# Editing a nanobody against a helical site on ENPP4

The helical site studied on human ENPP4 (UniProt Q9Y6X5) posed a problem of mixed chemistry. Acidic and basic side chains lay among amides and nonpolar groups, and a binder covering such a surface must compensate for the water it strips from each polar group.

Target sequence: LPPKLLLVSFDGFRADYLKNYEFPHLQNFIKEGVLVEHVKNVFITKTFPNHYSIVTGLYEESHGIVANSMYDAVTKKHFSDSNDKDPFWWNEAVPIWVTNQLQENRSSAAAMWPGTDVPIHDTISSYFMNYNSSVSFEERLNNITMWLNNSNPPVTFATLYWEEPDASGHKYGPEDKENMSRVLKKIDDLIGDLVQRLKMLGLWENLNVIITSDHGMTQCSQDRLINLDSCIDHSYYTLIDLSPVAAILPKINRTEVYNKLKNCSPHMNVYLKEDIPNRFYYQHNDRIQPIILVADEGWTIVLNESSQKLGDHGYDNSLPSMHPFLAAHGPAFHKGYKHSTINIVDIYPMMCHILGLKPHPNNGTFGHTKCLLVDQWCI

Starting nanobody sequence: EVQLVESGGGVVQPGRSLRLSCAASGFTVSSNWMGWVRQAPGKGLEWIGDIYSGGSRFYNPSLKSLVTISRDDSTNTLYLQMNSLRAEDTAIYYCATGKDYYPLAFDIWGKGTLVTVSS

Structure prediction before any mutation:
Amino acid sequence: LPPKLLLVSFDGFRADYLKNYEFPHLQNFIKEGVLVEHVKNVFITKTFPNHYSIVTGLYEESHGIVANSMYDAVTKKHFSDSNDKDPFWWNEAVPIWVTNQLQENRSSAAAMWPGTDVPIHDTISSYFMNYNSSVSFEERLNNITMWLNNSNPPVTFATLYWEEPDASGHKYGPEDKENMSRVLKKIDDLIGDLVQRLKMLGLWENLNVIITSDHGMTQCSQDRLINLDSCIDHSYYTLIDLSPVAAILPKINRTEVYNKLKNCSPHMNVYLKEDIPNRFYYQHNDRIQPIILVADEGWTIVLNESSQKLGDHGYDNSLPSMHPFLAAHGPAFHKGYKHSTINIVDIYPMMCHILGLKPHPNNGTFGHTKCLLVDQWCI
Amino acid sequence: EVQLVESGGGVVQPGRSLRLSCAASGFTVSSNWMGWVRQAPGKGLEWIGDIYSGGSRFYNPSLKSLVTISRDDSTNTLYLQMNSLRAEDTAIYYCATGKDYYPLAFDIWGKGTLVTVSS
């Protein structure tokens, strides 16, 4: 019988929260499994791009979800949190749930993972929830576990997504110890319930479970604002995305727009598309705009006003504050093993290996994760 | 010592609602797996639902639209709300807690409270 895998994301779970807060349930999970202390995510360090990178093994320029807000000039299509259902945006890659769904005698299930309520290459998981942030974690968990336990053909790959601690991280900032402690305790309680539910249903011993996240969070401040309106008139460009990576579509000569922006703030780098650093792997897609602005950590790009966010993400992916973690438990994984770092794109070929799926071409390196797995020789 | 004491049973007419209480001592309801089980006359035990230590609730599918489990930290009490009661809901209702995570694996049980649904 094919192995089963549940992939869980708690959005915005910064890697060092594990060291700075108490997680009795997650620590028990790790103790009997594996931990990767830092996962180097993809630039830009935003939710939609990184969730799709996990399940495709591709950099953003290759999978086409290059930001949470995008524009395609040829089709005149816009993508956003509230306008993300057109398969056009998602079809530049094949996510693992599509590959799994197409296997004989298997199916996929999804509880709110970004993209799973969209038919991609005309394929959608046999079991899924349409995205609705009002649906409780317990309802998401109940659906996913019932599908894992009671489906024919069996569900062998399942995803589960939860919006915290990202939402609270934006609201309070990661330095607000009192509020973040309360939020993170609730998340740990939910992880405890997840494990308890899997044990109750007899799934725990034979199910592989990955708990991870898409990015971290950094502290913002009203003292760290970059006011674009003080540097350039709105009439010279169309703003596709604002902060901390602004995507600028010039309405006049691109060089003129660049020249107006390049000295706007010492706390912001301004890149022509061809000058974006190679290490970002963020250049070769038409959805990436001709000029991008990259704020320094903790700085917020605004048009004319204060920011309501006290924490944010999307910054340079070399920053430790942008990195999530990965923990895993199950028959495929060692017990009590800690690993320092992997790339987020490495998760995909590891998952394909666990499920016995042939990976599509991707940017991940199986060798980076093989020490986590019991069936691999680790050197 | 851990004790569970159910209350709120009695005779009730069909179609009515009833809330059962389970007062706990010797441990904290908000940090423990707890559940409700019933036994109709001449029948086996029937699981009603659980509340997990983290607050997630799971129900017997045949009862899920009719029941709600909740708990109150300030009174250390577990509740079972039952709606639209029918004659077949006549049973002794138990609350329970335990360490093991499999169905009906509760270690500690209350003595039960009788609910009779009768016109």

All structures and binding changes described here were predicted by computation, not observed in experiments. Residues were numbered sequentially along each chain, without an antibody numbering scheme. Each candidate was made from, and compared with, the best design at that point, called the parent sequence.

## S53A

The edit S53A, in the binder's CDR2 loop, was probably inferior by the score. It removed a hydroxyl and with it the side chain's capacity for hydrogen bonding. Neither the starting nanobody nor this candidate could be placed reliably on the target, so contacts offered no explanation. Ser53 was retained.

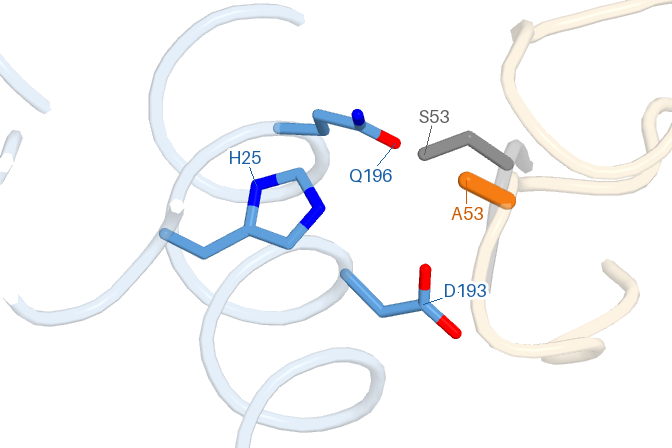
The S53A edit, with the old side chain in gray, the new one in orange, and target His25, Asp193 and Gln196 in blue. In every panel, a dashed line is a polar contact in that particular model; the text counts only contacts that most of the models share.

## Y101L

Y101L, in CDR3, was probably disfavored by the calculation. A branched aliphatic group replaced an aromatic ring and its hydroxyl. The binding geometry remained uncertain, leaving the cause unknown, and the parent sequence was unchanged.

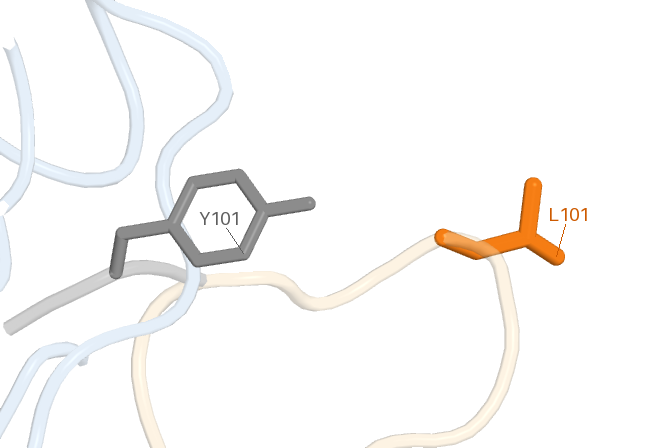
The Y101L edit, with the old binder laid onto the new pose and no target residue near enough to draw.

## L104R

The CDR3 edit L104R was far superior by the score and was carried forward. The nanobody now adopted a well-defined position, with its Tyr101 against target Gln196, Lys199 and Met200, its Ser53 hydrogen-bonded to target Gln196, and its Tyr52 to target Arg197. Binder Arg104 itself lay near the like charge of target Arg197, normally a repulsive arrangement, so its own contacts did not explain the gain.

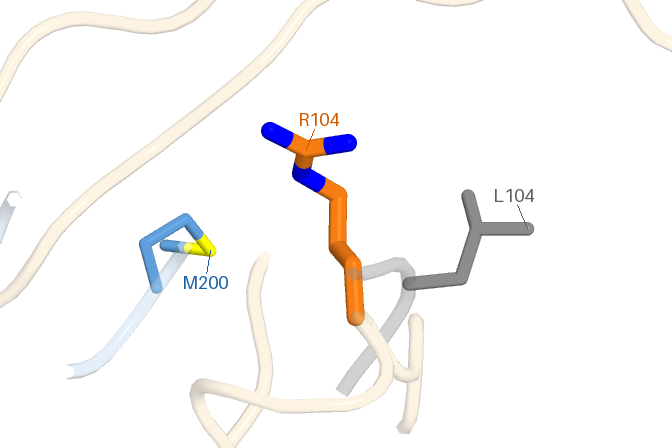
The L104R edit, shown with target Met200.

## G98T, P103S and R104L

Together, the CDR3 edits G98T, P103S and R104L were strongly disfavored by the calculation and were discarded. Binder Gly98 and Pro103 had made no persistent target contact, yet the complex could no longer be modelled with confidence. Glycine and proline both strongly influence backbone shape, so the loop may have been disturbed, but the simultaneous removal of Arg104 prevented attribution to one edit.

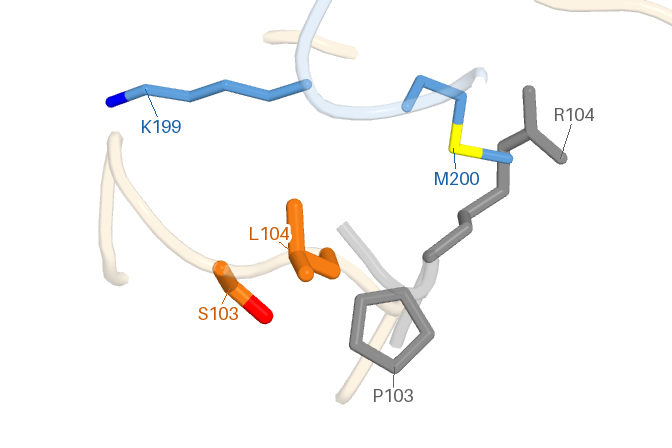
R104L and P103S with target Lys199 and Met200, the old binder superimposed on the new pose.

## Y101L, P103S and R104L

The candidate bearing Y101L, P103S and R104L was inferior by the score and was not kept. Binder Leu104 rested against target Lys199 and Met200, and backbone hydrogen bonds linked binder Ser103 to target Gln196 and binder Gly54 to target Lys186. However, the binder's Leu101 only grazed target His25 and Gln196, and its Ser53 lost its hydrogen bonds to Gln196. Losing these bonds and the tyrosine's packing may have outweighed the gains.

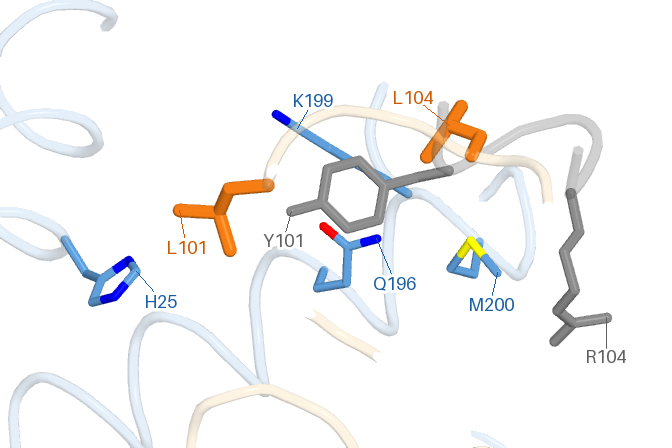
Y101L and R104L with target His25, Gln196, Lys199 and Met200, the old binder laid onto the new pose.

## P103S and R104L

The calculation disfavored P103S with R104L, and the parent sequence stood. Binder Leu104 again met target Lys199 and Met200, while binder Ser103 only brushed Met200. The binder's Trp33 gained packing on target Gln196, and its Tyr101 exchanged target Lys199 for packing and a hydrogen bond at His25, but its Ser53 again lost its bonds to Gln196. This candidate differed from the G98T combination only in keeping Gly98, which implicated threonine in that larger setback.

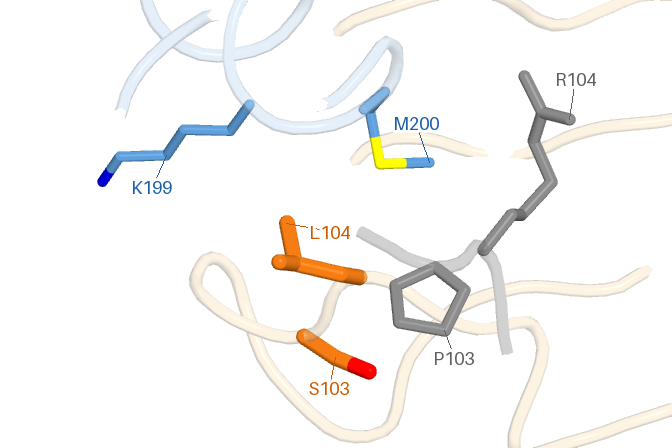
R104L and P103S beside target Lys199 and Met200, with the old binder overlaid on the new pose.

## P103S and R104Y

Pairing P103S with R104Y gave a candidate that was inferior by the score and was set aside. Binder Tyr104 lay against target Lys199 and Met200, whereas binder Ser103 found no stable partner. The binder's Trp33 gained target Gln196 and its Tyr101 traded target Lys199 for His25, while its Ser53 again gave up its hydrogen bonds. An aromatic ring thus reached the same patch as leucine without rescuing the combination.

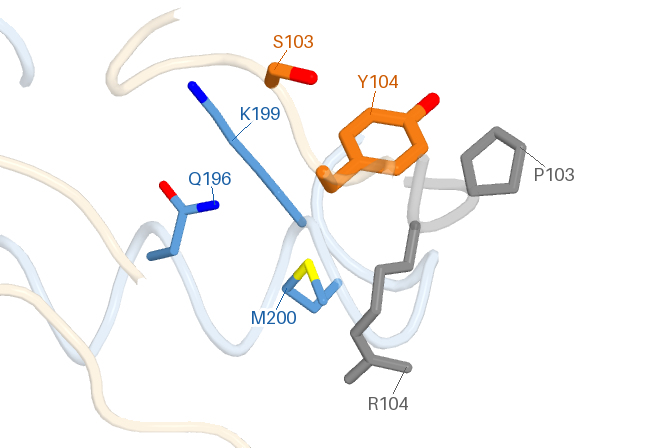
R104Y and P103S with target Gln196, Lys199 and Met200, the old binder laid onto the new pose.

## G98P, P103S and R104L

G98P, P103S and R104L were together slightly favored by the calculation, producing a new parent sequence. Binder Leu104 covered target Lys199 and Met200, whose methylene chain and thioether suit a nonpolar partner, and binder Trp33 met target Gln196. Backbone hydrogen bonds joined binder Ser103, Ser53 and Gly54 to target Gln196, Asp193 and Lys186, respectively. The bonds from binder Tyr52 to target Arg197 and binder Ser53 to target Gln196 were lost.

Only Pro98 separated this candidate from the disfavored P103S and R104L pair. Because it made no lasting target contact, it plausibly helped by restricting the conformation of CDR3.

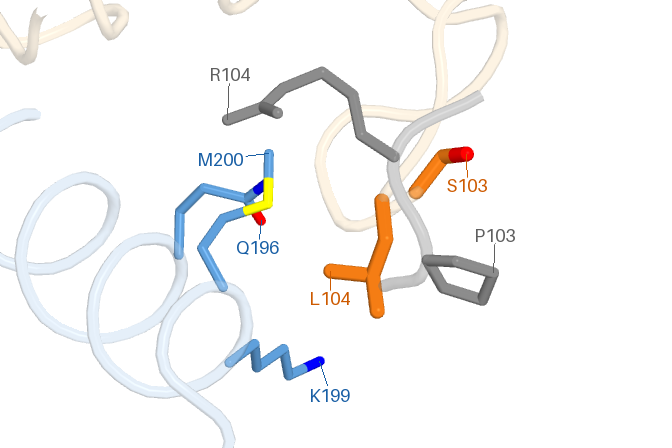
R104L and P103S with target Gln196, Lys199 and Met200, the old binder superimposed on the new pose.

## P98G and D100T

P98G with D100T was far inferior by the score, and neither edit was kept. Neither CDR3 position had steadily engaged the target, but the candidate lost its defined placement. The earlier P103S and R104L candidate, identical except for Asp100, had held one, suggesting an indirect role for that aspartate when position 98 was glycine.

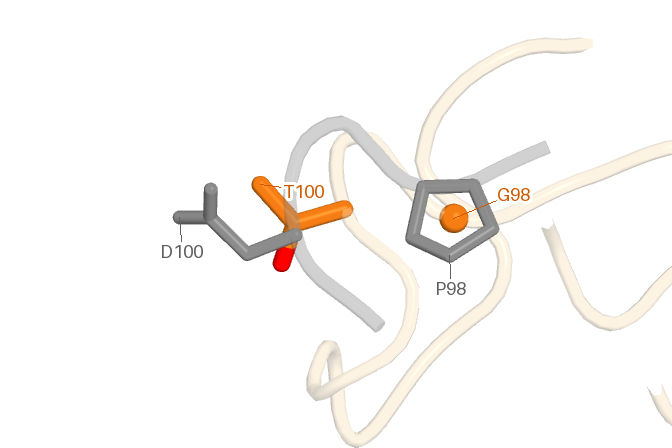
D100T and P98G, with no target residue close enough to draw.

## S53Y and D100Y

The combination of S53Y and D100Y was about level by the score, so the parent sequence remained. Binder Tyr53 preserved the backbone hydrogen bond to target Asp193 and spread its ring over target His25, Asp189, Gly192 and Gln196. Binder Tyr100 made no steady contact. Meanwhile, binder Tyr101 lost its packing on target His25 and its bond to the Gly192 backbone, and binder Arg57 exchanged packing for a backbone hydrogen bond at target Glu138. Gains and losses may have cancelled.

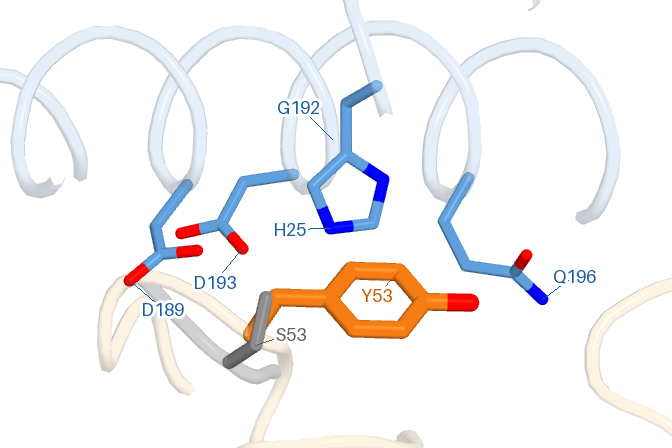
The S53Y edit among target His25, Asp189, Gly192, Asp193 and Gln196.

## S31N and P98G

S31N in CDR1, combined with P98G, was disfavored by the calculation and dropped. Neither position held a target contact before or after, and the only contact change was an added backbone hydrogen bond between binder Arg57 and target Glu138. The contacts did not account for the decline, although it fitted a conformational benefit from Pro98.

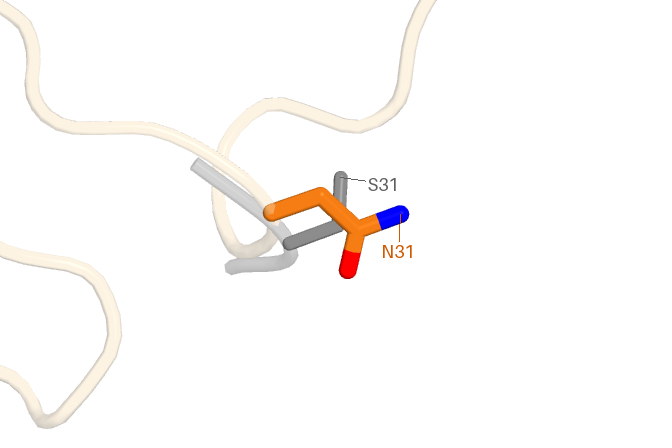
The S31N edit, with no target residue within drawing distance.

## P98G and A105Y

The calculation strongly disfavored P98G with A105Y, leaving the parent sequence in place. Binder Ala105 had no regular target partner, and the edited nanobody could not be positioned reliably. Since Gly98 had been compatible with a defined complex in other candidates, the bulky tyrosine probably added a disturbance of its own to CDR3.

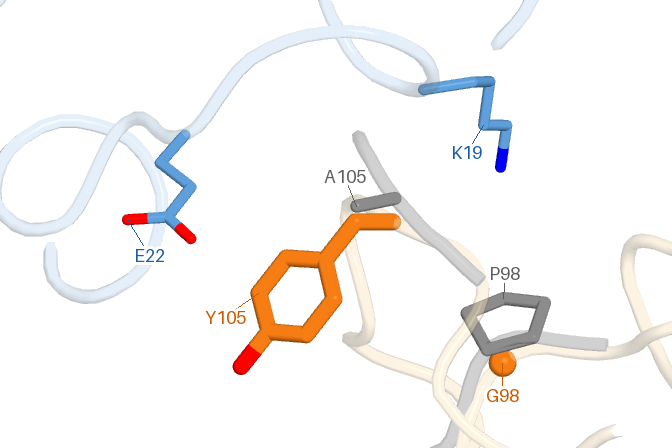
A105Y and P98G with target Lys19 and Glu22, the old binder laid onto the new pose.

## S30T and S53Y

With S30T and S53Y, the candidate was superior by the score and became the parent sequence. Binder Thr30, in CDR1, lightly touched target Lys185 and Asp189, where serine had made no steady contact. Binder Tyr53 again covered target His25, Asp189, Gly192 and Gln196 and kept the backbone bond to Asp193, now adding a hydrogen bond to Gln196. The absence of a side chain at Gly192 presumably left room for the ring.

Binder Tyr101 left target Gly192 and Gln196, gaining a hydrogen bond to His25 and packing on Asn28. Neither edit was tested alone, so the credit could not be divided.

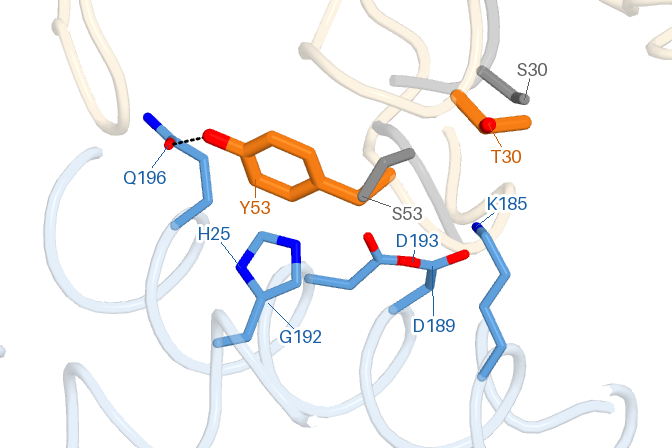
S53Y and S30T with target His25, Lys185, Asp189, Gly192, Asp193 and Gln196.

## T30S and S31D

The CDR1 edits T30S and S31D were far inferior by the score and were rejected. Binder Thr30 had made only marginal contact and Ser31 none that persisted, yet the predicted placement became unreliable. Ser30 had been tolerated earlier, which cast suspicion on the new carboxylate, possibly through repulsion from target Asp189.

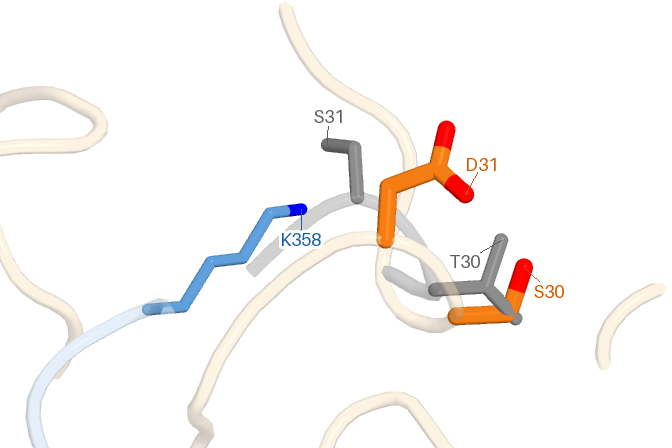
S31D and T30S with target Lys358, the old binder overlaid on the new pose.

## S31D and L104R

S31D together with L104R was disfavored by the calculation and was not adopted. Binder Asp31 barely reached target Lys185, and binder Arg104 replaced leucine's packing on target Lys199 and Met200 with a hydrogen bond to the Lys199 backbone. Binder Tyr102 gained packing and a hydrogen bond at target Asn28, but binder Tyr53 disengaged from target Gln196 and binder Gly54 lost its bond to target Lys186. Arginine's earlier benefit may have depended on the original loop, or been masked here by Asp31.

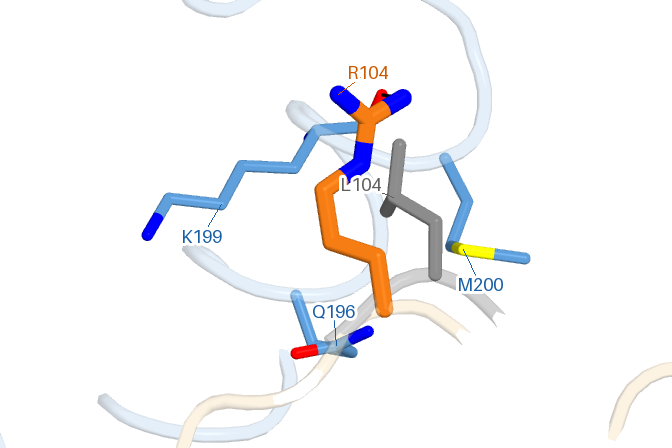
The L104R edit beside target Gln196, Lys199 and Met200.

## W33F and L104I

W33F in CDR1 and L104I in CDR3 were jointly superior by the score and were retained. Both kept their predecessors' partners: binder Phe33 lay on target Gln196 and Met200, and binder Ile104 on target Lys199 and Met200. Binder Tyr52 regained its hydrogen bond to target Arg197 and binder Tyr102 gained packing on target His25, while binder Tyr101 lost its bond to His25 and its contact with Asn28. A smaller ring and different branching may have fitted better around Met200, though neither effect was isolated.

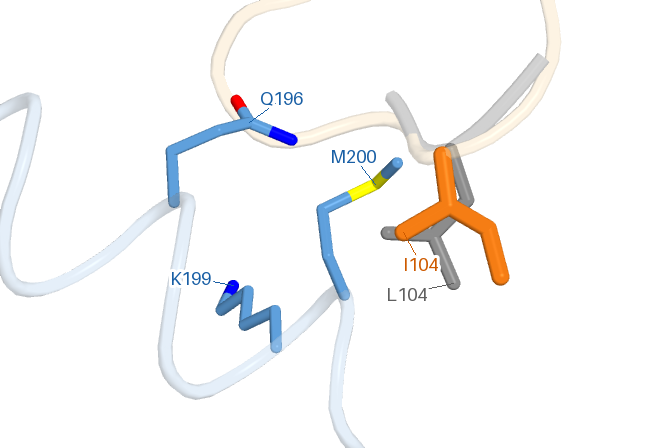
The L104I edit with target Gln196, Lys199 and Met200.

## The resulting design and the preferences of the site

This last candidate was the best overall and was far superior to the start by the score. It carried S30T, W33F, S53Y, G98P, P103S and L104I, and its interface was predicted with confidence.

Final sequence: EVQLVESGGGVVQPGRSLRLSCAASGFTVTSNFMGWVRQAPGKGLEWIGDIYYGGSRFYNPSLKSLVTISRDDSTNTLYLQMNSLRAEDTAIYYCATPKDYYSIAFDIWGKGTLVTVSS

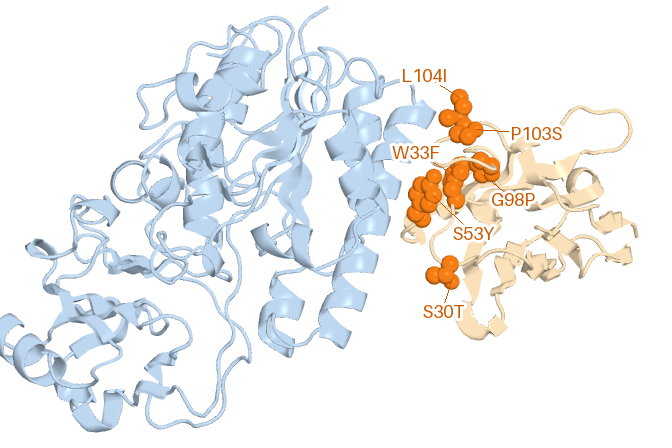
The whole final complex, with the target in pale blue, the binder in pale orange, and side chains that differ from the start as orange spheres.

The predictions favored a CDR2 that combined aromatic packing with polar bonds. The binder's Tyr53 covered the surface around target Gly192 and bonded to Gln196, its Tyr52 bonded to target Arg197, and its Phe58 lay on target Leu141, Asn142 and Arg197. Binder Tyr53, Gly54 and Ser56 supplied hydrogen bonds to target Asp193, while binder Arg57 formed a salt bridge with target Glu138. Of these binder positions, only 53 was varied.

Around target Met200, the predictions ultimately favored nonpolar side chains of moderate size, the binder's Phe33 and Ile104. In CDR3, Tyr101 and Tyr102 provided rings against target His25, Ser103 made a backbone bond to target Gln196, and Pro98 appeared to support the loop indirectly. The calculation disfavored candidates that put leucine at binder position 101, threonine at 98 or 100, tyrosine at 105, or aspartate at 31, as well as those that returned Pro98 to glycine. Most of these edits were tested in combination, so they are best read as cautions that depend on the surrounding sequence.